# Mutating an antibody Fv against a DUF7768 domain-containing protein

Target, a DUF7768 domain-containing protein from Eubacteriales (possibly a single domain of it): MLKKGMYYICSPLSASTKEEIQKNMLQARHYMESISQSFSCRAIAPHAYLPELLDDQSQRERSLGLAIGQVLLSWCDGLIVCGDVISSGMKKEIEAAEKKQIPIYFYRENRRGFYISTYRKQERKNEMQI

Starting Fv: VH: QVQLVESGGGLVKPGGSLRLSCAASGFTFSTYDMTWIRQAPGQGLEWVSYINSDGDETYYADSVKGRFTISRDNAKNSLFLQMNSLRVEDTAVYYCARYRALGRFDVWGQGTTVTVSS VL: DIQMTQSPSSLSASVGDRVTITCRASQSIMTIINWYQQKPGKAPKLLIYATDSLASGVPSRFSGSGSGTDFTLTISSLQPEDFATYYCQQFNEGSPITFGQGTRLEIK

Folding the sequences together gives this model.
């Protein structure tokens, strides 16, 4: 269970088409809403909104967006990795969180809802022991 | 330079105990999660145990749970594995390794050999 | 637990060859694959992490790819120092870390 605080959503954004980028932005909003509604915390997904303000295809504006994300991450109590794949941008955010000693969590969905777990979890027994 | 050095291996009879140590240097030990990984003679790699940077989260492989205890002393840059009730199948080279995000082990020691034999 | 199956178990190749080693995971969801090289009498060395990211100091002739359950390590032009045993390793939320059984790459 997540402690009270602010959590950075780490999920895919960049893709070859605008349609795929928009799908990724909407999916990031879903993660933000699902996590914020289920826990006593605030999930933020800057990449879900920044492409409406900044041109992702402009190198200058992409650099600004990345810088904004790094500052917001440094204010967060955790980073939550979401999605089925880890993109190159996500790897950079995960490594930045590790360097800042910001806890890293994983989001997983199944038929009944979703789960949050730590990237350090090595065995199922700690979660399944009753 | 980044270095991990294991010690404390040896020959022990089944049911016996050993304590392995791992000395870290060249990096800020207290900010990294750590692991033990073993390799039986002529065999592959098996994860054994994990401890987070603060030492308050530990995990064990089912094959060693209840018998092995991982610990750390951040003031001494040291990682430990207390091995009790040793069995012949625990015979292996034991490596300490630095754990990184995405489940990777980026720095390994040279290993210490544990032989459990009657 | 997630089982990792490597193939082949061993192979012989010549300097300059292109070599491919395969690793199959028993589950596909959120599986992250790391690759290690181990020479006799030495500790393993991280080559590839997160499926396709090159670890620090690793030559660019090494590459990783794959998704779902099927992952590969490729050496584009084999060098004499590449003769070793290679292990894949999975990380998956909710499961213990496991390694493949290894692939021994030998000089022909």
């Amino acid at each position: 269970m997540l402690k009270k605080g602010m959590y950075y959503i780490c999920s895919p954004l960049s893709a070859s088409t605008k349609e795929e980028i928009q799908k990724n932005m909407l999916q990031a909003r879903h993660y933000m809403e699902s996590i914020s509604q289920s826990f006593s915390c605030r999930a933020i997904a800057p990449h879900a909104y920044l492409p409406e303000l900044l041109d992702d295809q402009s190198q200058r504006e992409r650099s600004l967006g990345l810088a904004i994300g790094q500052v917001l991450l440094s204010w967060c109590d955790g980073l939550i990795v979401c999605g089925d794949v880890i993109s190159s941008g996500m790897k950079k955010e995960i490594e930045a969180a590790e360097k800042k000693q910001i806890p890293i969590y994983f989001y997983r969905e199944n038929r009944r809802g979703f789960y949050i777990s730590t990237y350090r979890k090595q065995e199922r027994k700690n979660e399944m022991q009753i | 330079q980044v270095q991990l050095v294991e010690s404390g291996g040896g020959l022990v009879k089944p049911g016996g105990s050993l304590r392995l140590s791992c000395a870290a240097s060249g990096f800020t030990f207290s900010t990294y999660d750590m692991t033990w990984i073993r390799q039986a003679p002529g065999q592959g790699l098996e994860w054994v145990s994990y401890i987070n940077s603060d030492g308050d989260e530990t995990y064990y492989a089912d094959s060693v749970k209840g018998r092995f205890t991982i610990s750390r002393d951040n003031a001494k840059n040291s990682l430990f594995l207390q091995m009790n009730s040793l069995r012949v199948e625990d015979t292996a080279v034991y490596y300490c390794a630095r754990y990184r995000a995405l489940g990777r082990f980026d720095v390994w020691g040279q290993g210490t050999t544990v032989t459990v034999s009657s | 637990d997630i089982q990792m199956t490597q193939s082949p178990s061993s192979l012989s190749a010549s300097v300059g060859d292109r070599v491919t080693i395969t690793c199959r995971a028993s589950q596909s969801i959120m599986t992250i694959i790391n690759w290690y090289q181990q020479k006799p009498g030495k500790a393993p060395k991280l080559l590839i992490y997160a499926t396709d990211s090159l670890a620090s100091g690793v030559p660019s002739r090494f590459s990783g790819s794959g998704s779902g359950t099927d992952f590969t390590l490729t050496i584009s032009s084999l060098q004499p120092e590449d003769f070793a045993t290679y292990y894949c390793q999975q990380f998956n939320e909710g499961s213990p870390i496991t390694f493949g059984q290894g692939t021994r790459l030998e000089i022909k």

Residues were numbered sequentially along each chain. H: and L: mark the binder's heavy and light chains, and unprefixed residues are the target's. All structures and binding effects were computed rather than measured, and may be mistaken.

The site comprised a helical face (Lys91, Ile94, Glu95, Glu98), strand residues including Phe106 and Arg108, and loops around Ile86 and from Thr118 to Glu123. It mixed hydrophobic surface with charges of both signs. Each trial mutated the working design, the best obtained up to that point.

## Trial 1: H:p.Tyr59Arg and L:p.Ser53Asn

H:Tyr59 in CDR-H2 rested against Glu123, and L:Ser53 in CDR-L2 grazed Lys91. Due to these mutations, the predicted interaction was severely undermined, and both were discarded. The variant could not be placed reliably on the target. Arginine may have been repelled by Arg120 and Lys121, but neither mutation was tested alone.

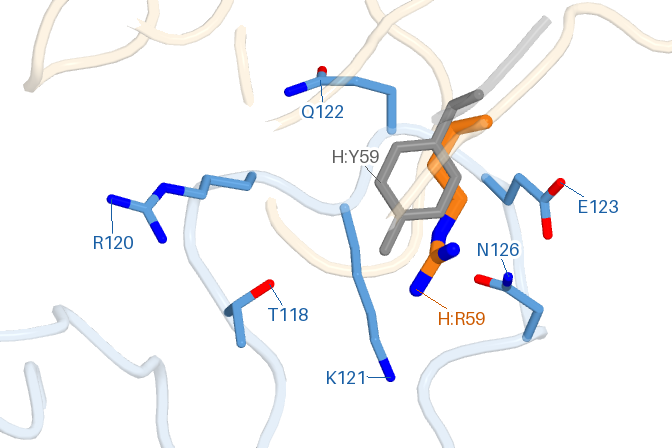
H:p.Tyr59Arg near Arg120, Lys121 and Glu123, with the old side chain gray, the new one orange and target residues blue. Each close-up shows one of several predicted models, with close polar atoms joined by dashes; a bond that most other predictions lack is treated as absent in the text.

## Trial 2: L:p.Glu93Arg

L:Glu93 in CDR-L3 formed salt bridges with Arg108 and Lys121, hydrogen-bonded to Ser117 and contacted Phe106. The mutation was expected to weaken binding greatly and was dropped. No dependable model of the complex emerged. Reversing the charge probably turned attraction to two basic residues into repulsion.

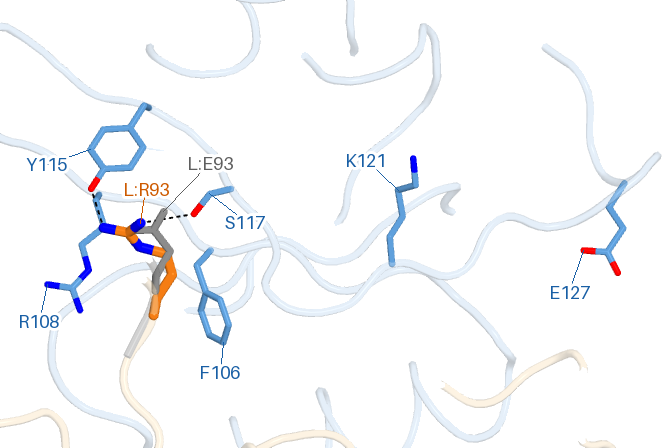
L:p.Glu93Arg with Phe106, Arg108, Ser117 and Lys121.

## Trial 3: H:p.Tyr59His

Histidine replaced the CDR-H2 tyrosine lying against Glu123. If this mutation were introduced, the prediction indicated, binding would stay about the same, so it was not adopted. The binder shifted, and H:His59 met Tyr119. H:Tyr50 gained hydrogen bonds to Thr118, which H:Asn52 also touched. The smaller ring apparently allowed a different but comparable fit.

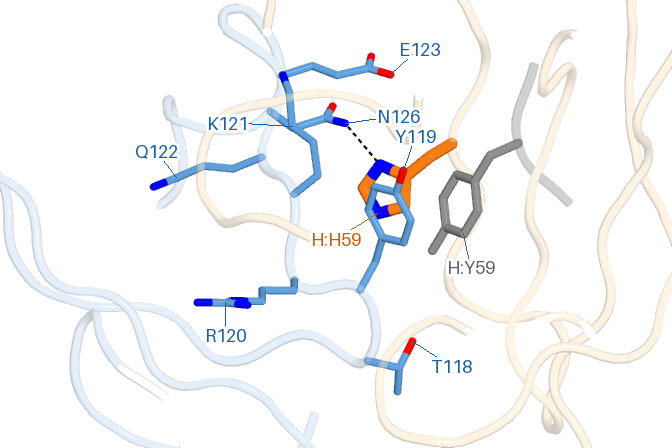
H:p.Tyr59His beside the target loop from Thr118 to Glu123.

## Trial 4: H:p.Ala101Tyr and L:p.Met30Ile

H:Ala101 in CDR-H3 sat against Glu98 and hydrogen-bonded to it through its backbone, while L:Met30 in CDR-L1 brushed Asp84 and Ile86. Predicted binding strength seemed far lower than for the working design, and the pair was rejected. The variant's placement was uncertain. Tyrosine may have been too bulky for this close approach to the helix, although the branched isoleucine could also have contributed.

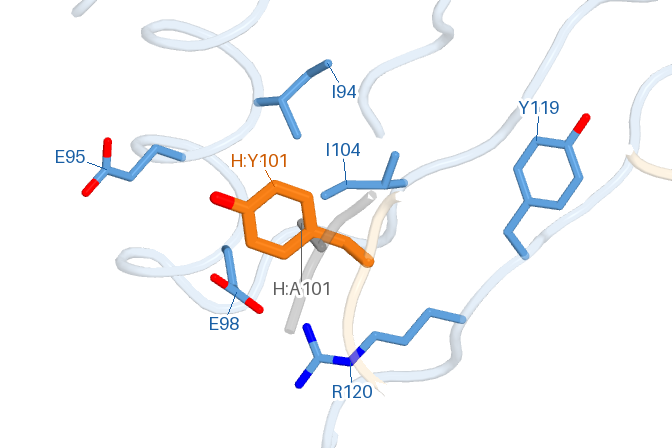
H:p.Ala101Tyr with Ile94, Glu98, Ile104 and Tyr119.

## Trial 5: H:p.Leu102Val and L:p.Gly94Arg

H:Leu102 in CDR-H3 lay against Lys91 and Ile94, and L:Gly94 in CDR-L3 only just reached Arg108 and Lys121. Due to the two mutations, the modelled interaction was greatly weakened, and neither was kept. No trustworthy contacts could be assigned. Arginine beside basic residues and valine's shorter reach were both plausible causes.

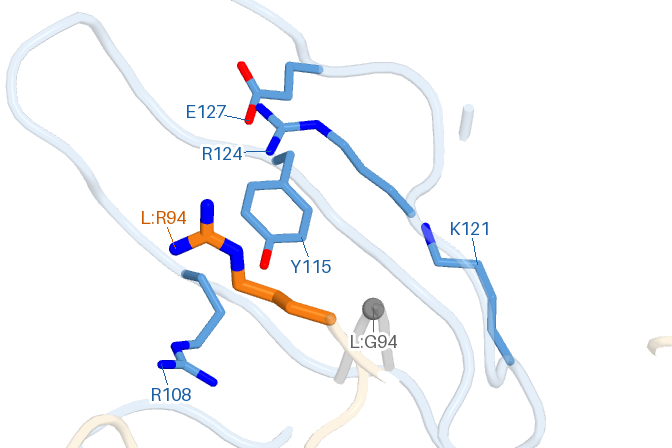
L:p.Gly94Arg with Arg108, Tyr115, Lys121 and Arg124.

## Trial 6: H:p.Tyr59Phe and L:p.Ser53Leu

H:Tyr59 contacted Glu123, and L:Ser53 lay at the edge of Lys91. The pair was expected to leave binding essentially as it was, and the starting sequence remained the working design. H:Phe59 lay along Arg120, Lys121 and Gln122, while L:Leu53 leaned on Lys91. The tyrosine hydroxyl appeared dispensable in this combination, and the added packing brought no evident net benefit.

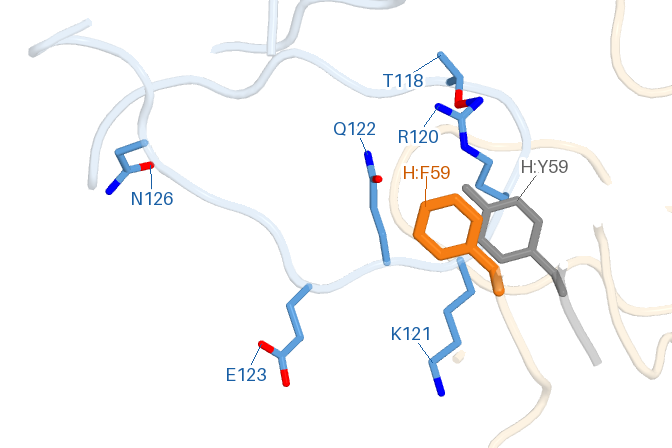
H:p.Tyr59Phe with Arg120, Lys121, Gln122 and Glu123.

## Trial 7: H:p.Leu102Tyr and L:p.Asp52Glu

H:Leu102 touched Lys91 and Ile94, and L:Asp52 in CDR-L2 formed a salt bridge with the same lysine. If both mutations were introduced, binding was predicted to weaken sharply, so they were set aside. The complex had no well-defined arrangement. Two enlarged side chains may have crowded Lys91, or the hydroxyl may have suited the nonpolar contact poorly.

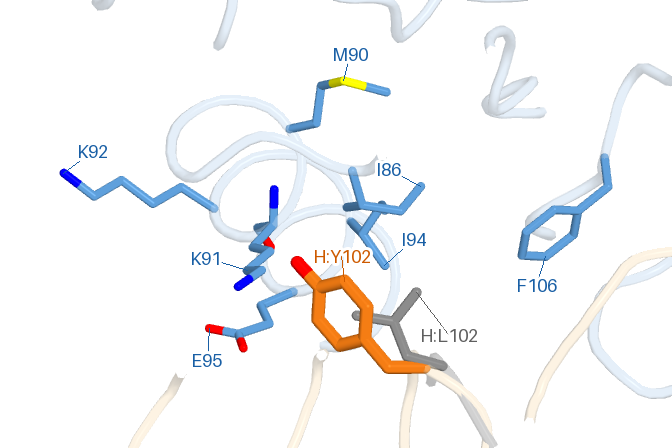
H:p.Leu102Tyr overlaid on the earlier design's pose, near Lys91, Ile94 and Glu95.

## Trial 8: H:p.Leu102Phe and L:p.Asn92Asp

H:Leu102 rested on Lys91 and Ile94, whereas L:Asn92 in CDR-L3 had no consistent partner on the target. Computed binding strength seemed higher than for the working design, which this variant replaced.

H:Phe102 kept the leucine's contacts, reached Glu95 and made a backbone hydrogen bond to Tyr119. L:Asp92 lightly touched Arg108. Elsewhere, H:Trp47 hydrogen-bonded to Gln122, H:Ala101 met Tyr119, and L:Asp1 formed a salt bridge with Arg124. Broader packing on the helix or negative charge near Arg108 could have helped, but their shares were not separated.

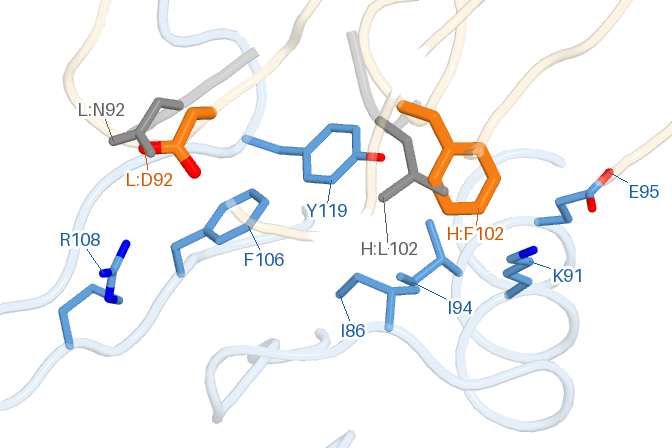
H:p.Leu102Phe and L:p.Asn92Asp with Lys91, Ile94, Glu95, Arg108 and Tyr119.

## Trial 9: H:p.Tyr50Pro and H:p.Phe102Leu

H:Tyr50 in CDR-H2 now contacted Arg120 and Gln122. H:Phe102, here returned to leucine, covered Lys91, Ile94 and Glu95, with its backbone bonded to Tyr119. Due to these mutations, the predicted interaction was reinforced, and both were carried forward.

H:Pro50 lay against Tyr119 and Arg120, and H:Leu102 retained the helix contacts without the backbone bond. H:Trp47 and H:Asp33 closed around Tyr119, the latter adding a hydrogen bond. The contacts that H:Trp47, H:Ala101 and L:Asp1 had gained in trial 8 disappeared. Removing the large H:Tyr50 ring may have made room for Tyr119, although this mutation was not isolated. Phenylalanine at H:102 was evidently unnecessary in this setting.

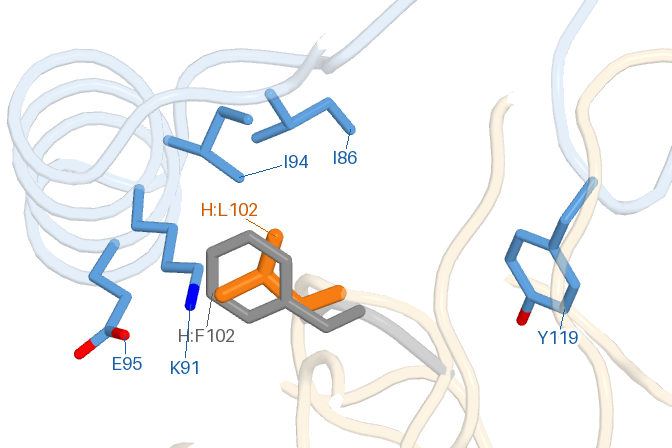
H:p.Phe102Leu with Lys91, Ile94, Glu95 and Tyr119.

## Trial 10: H:p.Asp33Pro and L:p.Gly94Ile

H:Asp33 in CDR-H1 held Tyr119 through packing and a hydrogen bond, and Arg120 through a salt bridge. L:Gly94 skimmed Ser117 and Gln122. The mutations were expected to weaken binding and were not retained.

H:Pro33 scarcely reached Tyr119, H:Trp47 lost that residue, and H:Leu102 lost Glu95. L:Ile94 met Tyr115, and L:Tyr49 gained packing against Glu95. Loss of the aspartate's polar bonds probably outweighed these additions, though a cost from isoleucine could not be excluded.

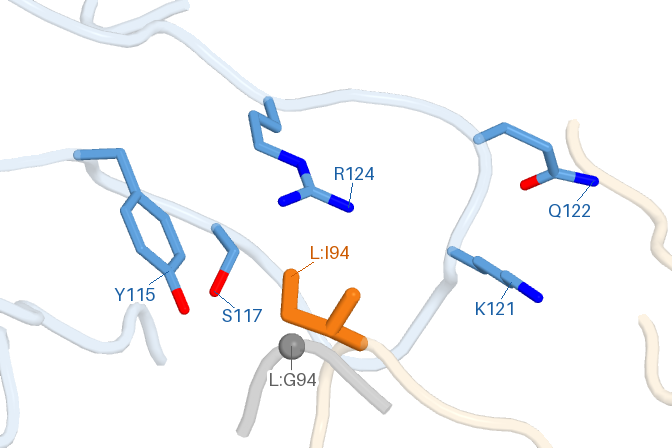
L:p.Gly94Ile with Tyr115, Ser117 and Gln122.

## Trial 11: H:p.Tyr99Phe

H:Tyr99 in CDR-H3 sat against Tyr119. If phenylalanine were introduced there, binding was predicted to weaken, so tyrosine stayed. H:Phe99 still touched Tyr119, but H:Asp33 no longer packed against it. Glu95 gained a salt bridge from H:Arg104 and contact with L:Tyr49, without offsetting the loss. The hydroxyl may have helped organize the binder's surface around Tyr119.

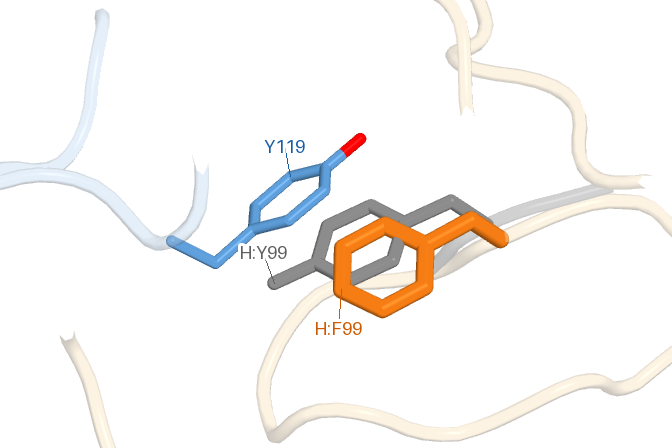
H:p.Tyr99Phe beside Tyr119.

## Trial 12: L:p.Gly94Ser

L:Gly94 made only marginal contact with Ser117 and Gln122. Modelled binding strength for the serine variant seemed level with the working design, which was left unchanged. L:Ser94 hydrogen-bonded to Arg108. A small polar residue apparently fitted, but its bond may merely have replaced one to water.

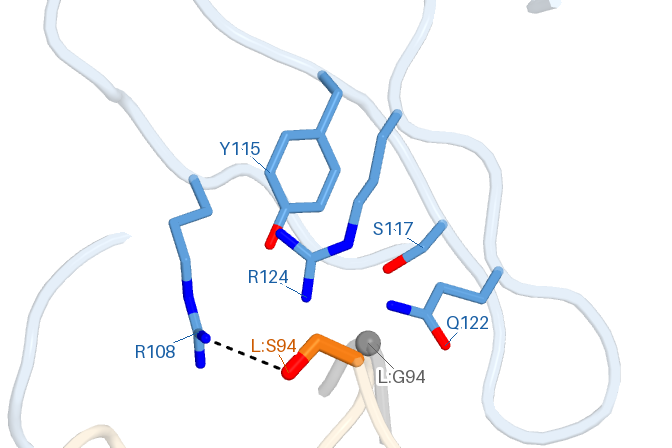
L:p.Gly94Ser with Arg108, Ser117 and Gln122.

## Trial 13: L:p.Glu93Pro

L:Glu93 now lay against Phe106 and Arg108, engaging the arginine through both a salt bridge and a backbone hydrogen bond. Due to the proline, the computed interaction was strengthened, and the mutation entered the working design.

L:Pro93 gave up the salt bridge but kept the Phe106 contact and backbone bond. L:Met30 reached Arg108, and L:Tyr49 replaced H:Leu102 in packing against Glu95. Proline may have stiffened the loop in a suitable shape. Unlike arginine in trial 2, it added no positive charge, and the neighboring L:Asp92 may have made the glutamate expendable.

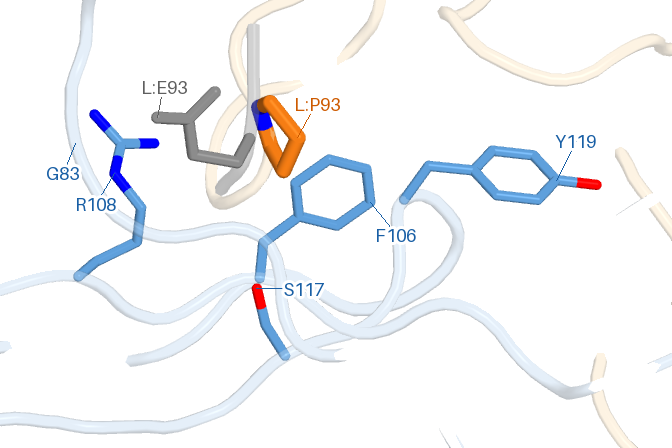
L:p.Glu93Pro with Phe106, Arg108 and Ser117.

## Trial 14: H:p.Arg100His and L:p.Ser53Arg

H:Arg100 in CDR-H3 lay against Glu98 in a salt bridge, and L:Ser53 hydrogen-bonded to Lys91. The pair was expected to weaken binding greatly and was discarded.

H:His100 still touched Glu98, with a hydrogen bond in place of the salt bridge. L:Arg53 contacted Lys91 and formed a salt bridge with Glu95. H:Pro50 lost Tyr119, L:Met30 lost Arg108, and the backbone bond between L:Thr31 and Asp84 disappeared. Weaker charge pairing at Glu98 or a bulky cation beside Lys91 may have unsettled the wider interface.

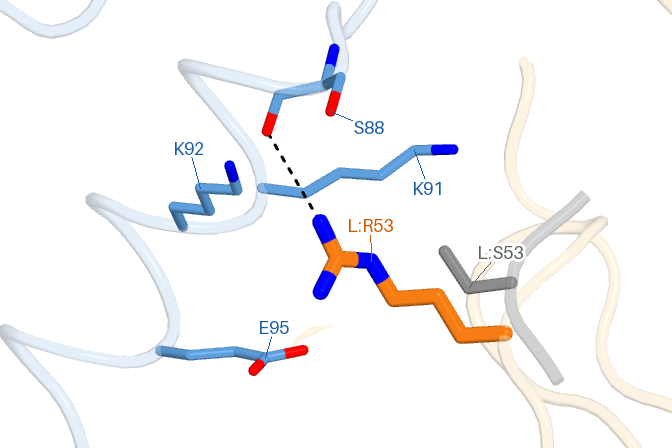
L:p.Ser53Arg with Lys91, Lys92 and Glu95.

## The design with H:p.Tyr50Pro, L:p.Asn92Asp and L:p.Glu93Pro

The best design came from trial 13 and carried these three mutations. It was predicted to bind far better than the starting Fv, and its interface was modelled with confidence.

Final Fv: VH: QVQLVESGGGLVKPGGSLRLSCAASGFTFSTYDMTWIRQAPGQGLEWVSPINSDGDETYYADSVKGRFTISRDNAKNSLFLQMNSLRVEDTAVYYCARYRALGRFDVWGQGTTVTVSS VL: DIQMTQSPSSLSASVGDRVTITCRASQSIMTIINWYQQKPGKAPKLLIYATDSLASGVPSRFSGSGSGTDFTLTISSLQPEDFATYYCQQFDPGSPITFGQGTRLEIK

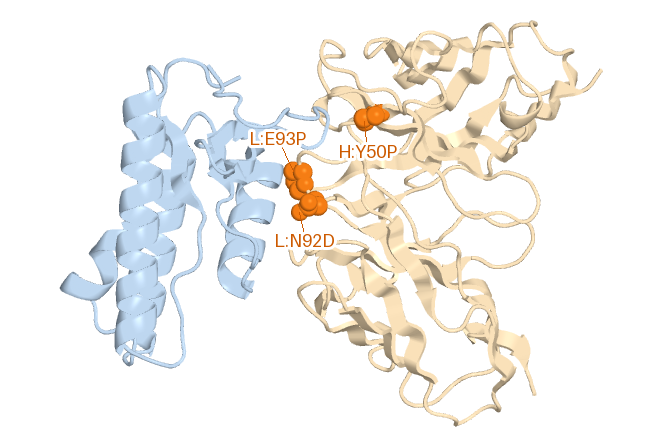
The whole final complex, with the target pale blue, the binder pale orange and side chains that differ from the start as orange spheres.

The predictions favored enclosing Tyr119 with H:Asp33, H:Trp47, H:Tyr99, L:Phe91 and a compact H:Pro50, with tyrosine preferred to phenylalanine at H:99. They also favored nonpolar packing by H:Leu102 on Lys91 and Ile94, L:Met30 and L:Ile32 on Ile86, and L:Pro93 on Phe106. Complementary charges surrounded these contacts: H:Asp33 and H:Glu57 paired with Arg120, L:Asp92 with Arg108, L:Asp52 with Lys91, and H:Arg100 with Glu98. Other aromatic rings at H:59 and serine at L:94 were tolerated without gain.

The predictions argued most directly against positive charge at L:93, facing Arg108 and Lys121. With less certainty, because the mutations came in pairs, they disfavored arginine at H:59, L:53 or L:94, bulk at H:101, valine or tyrosine at H:102, and removal of the charges at H:33 and H:100.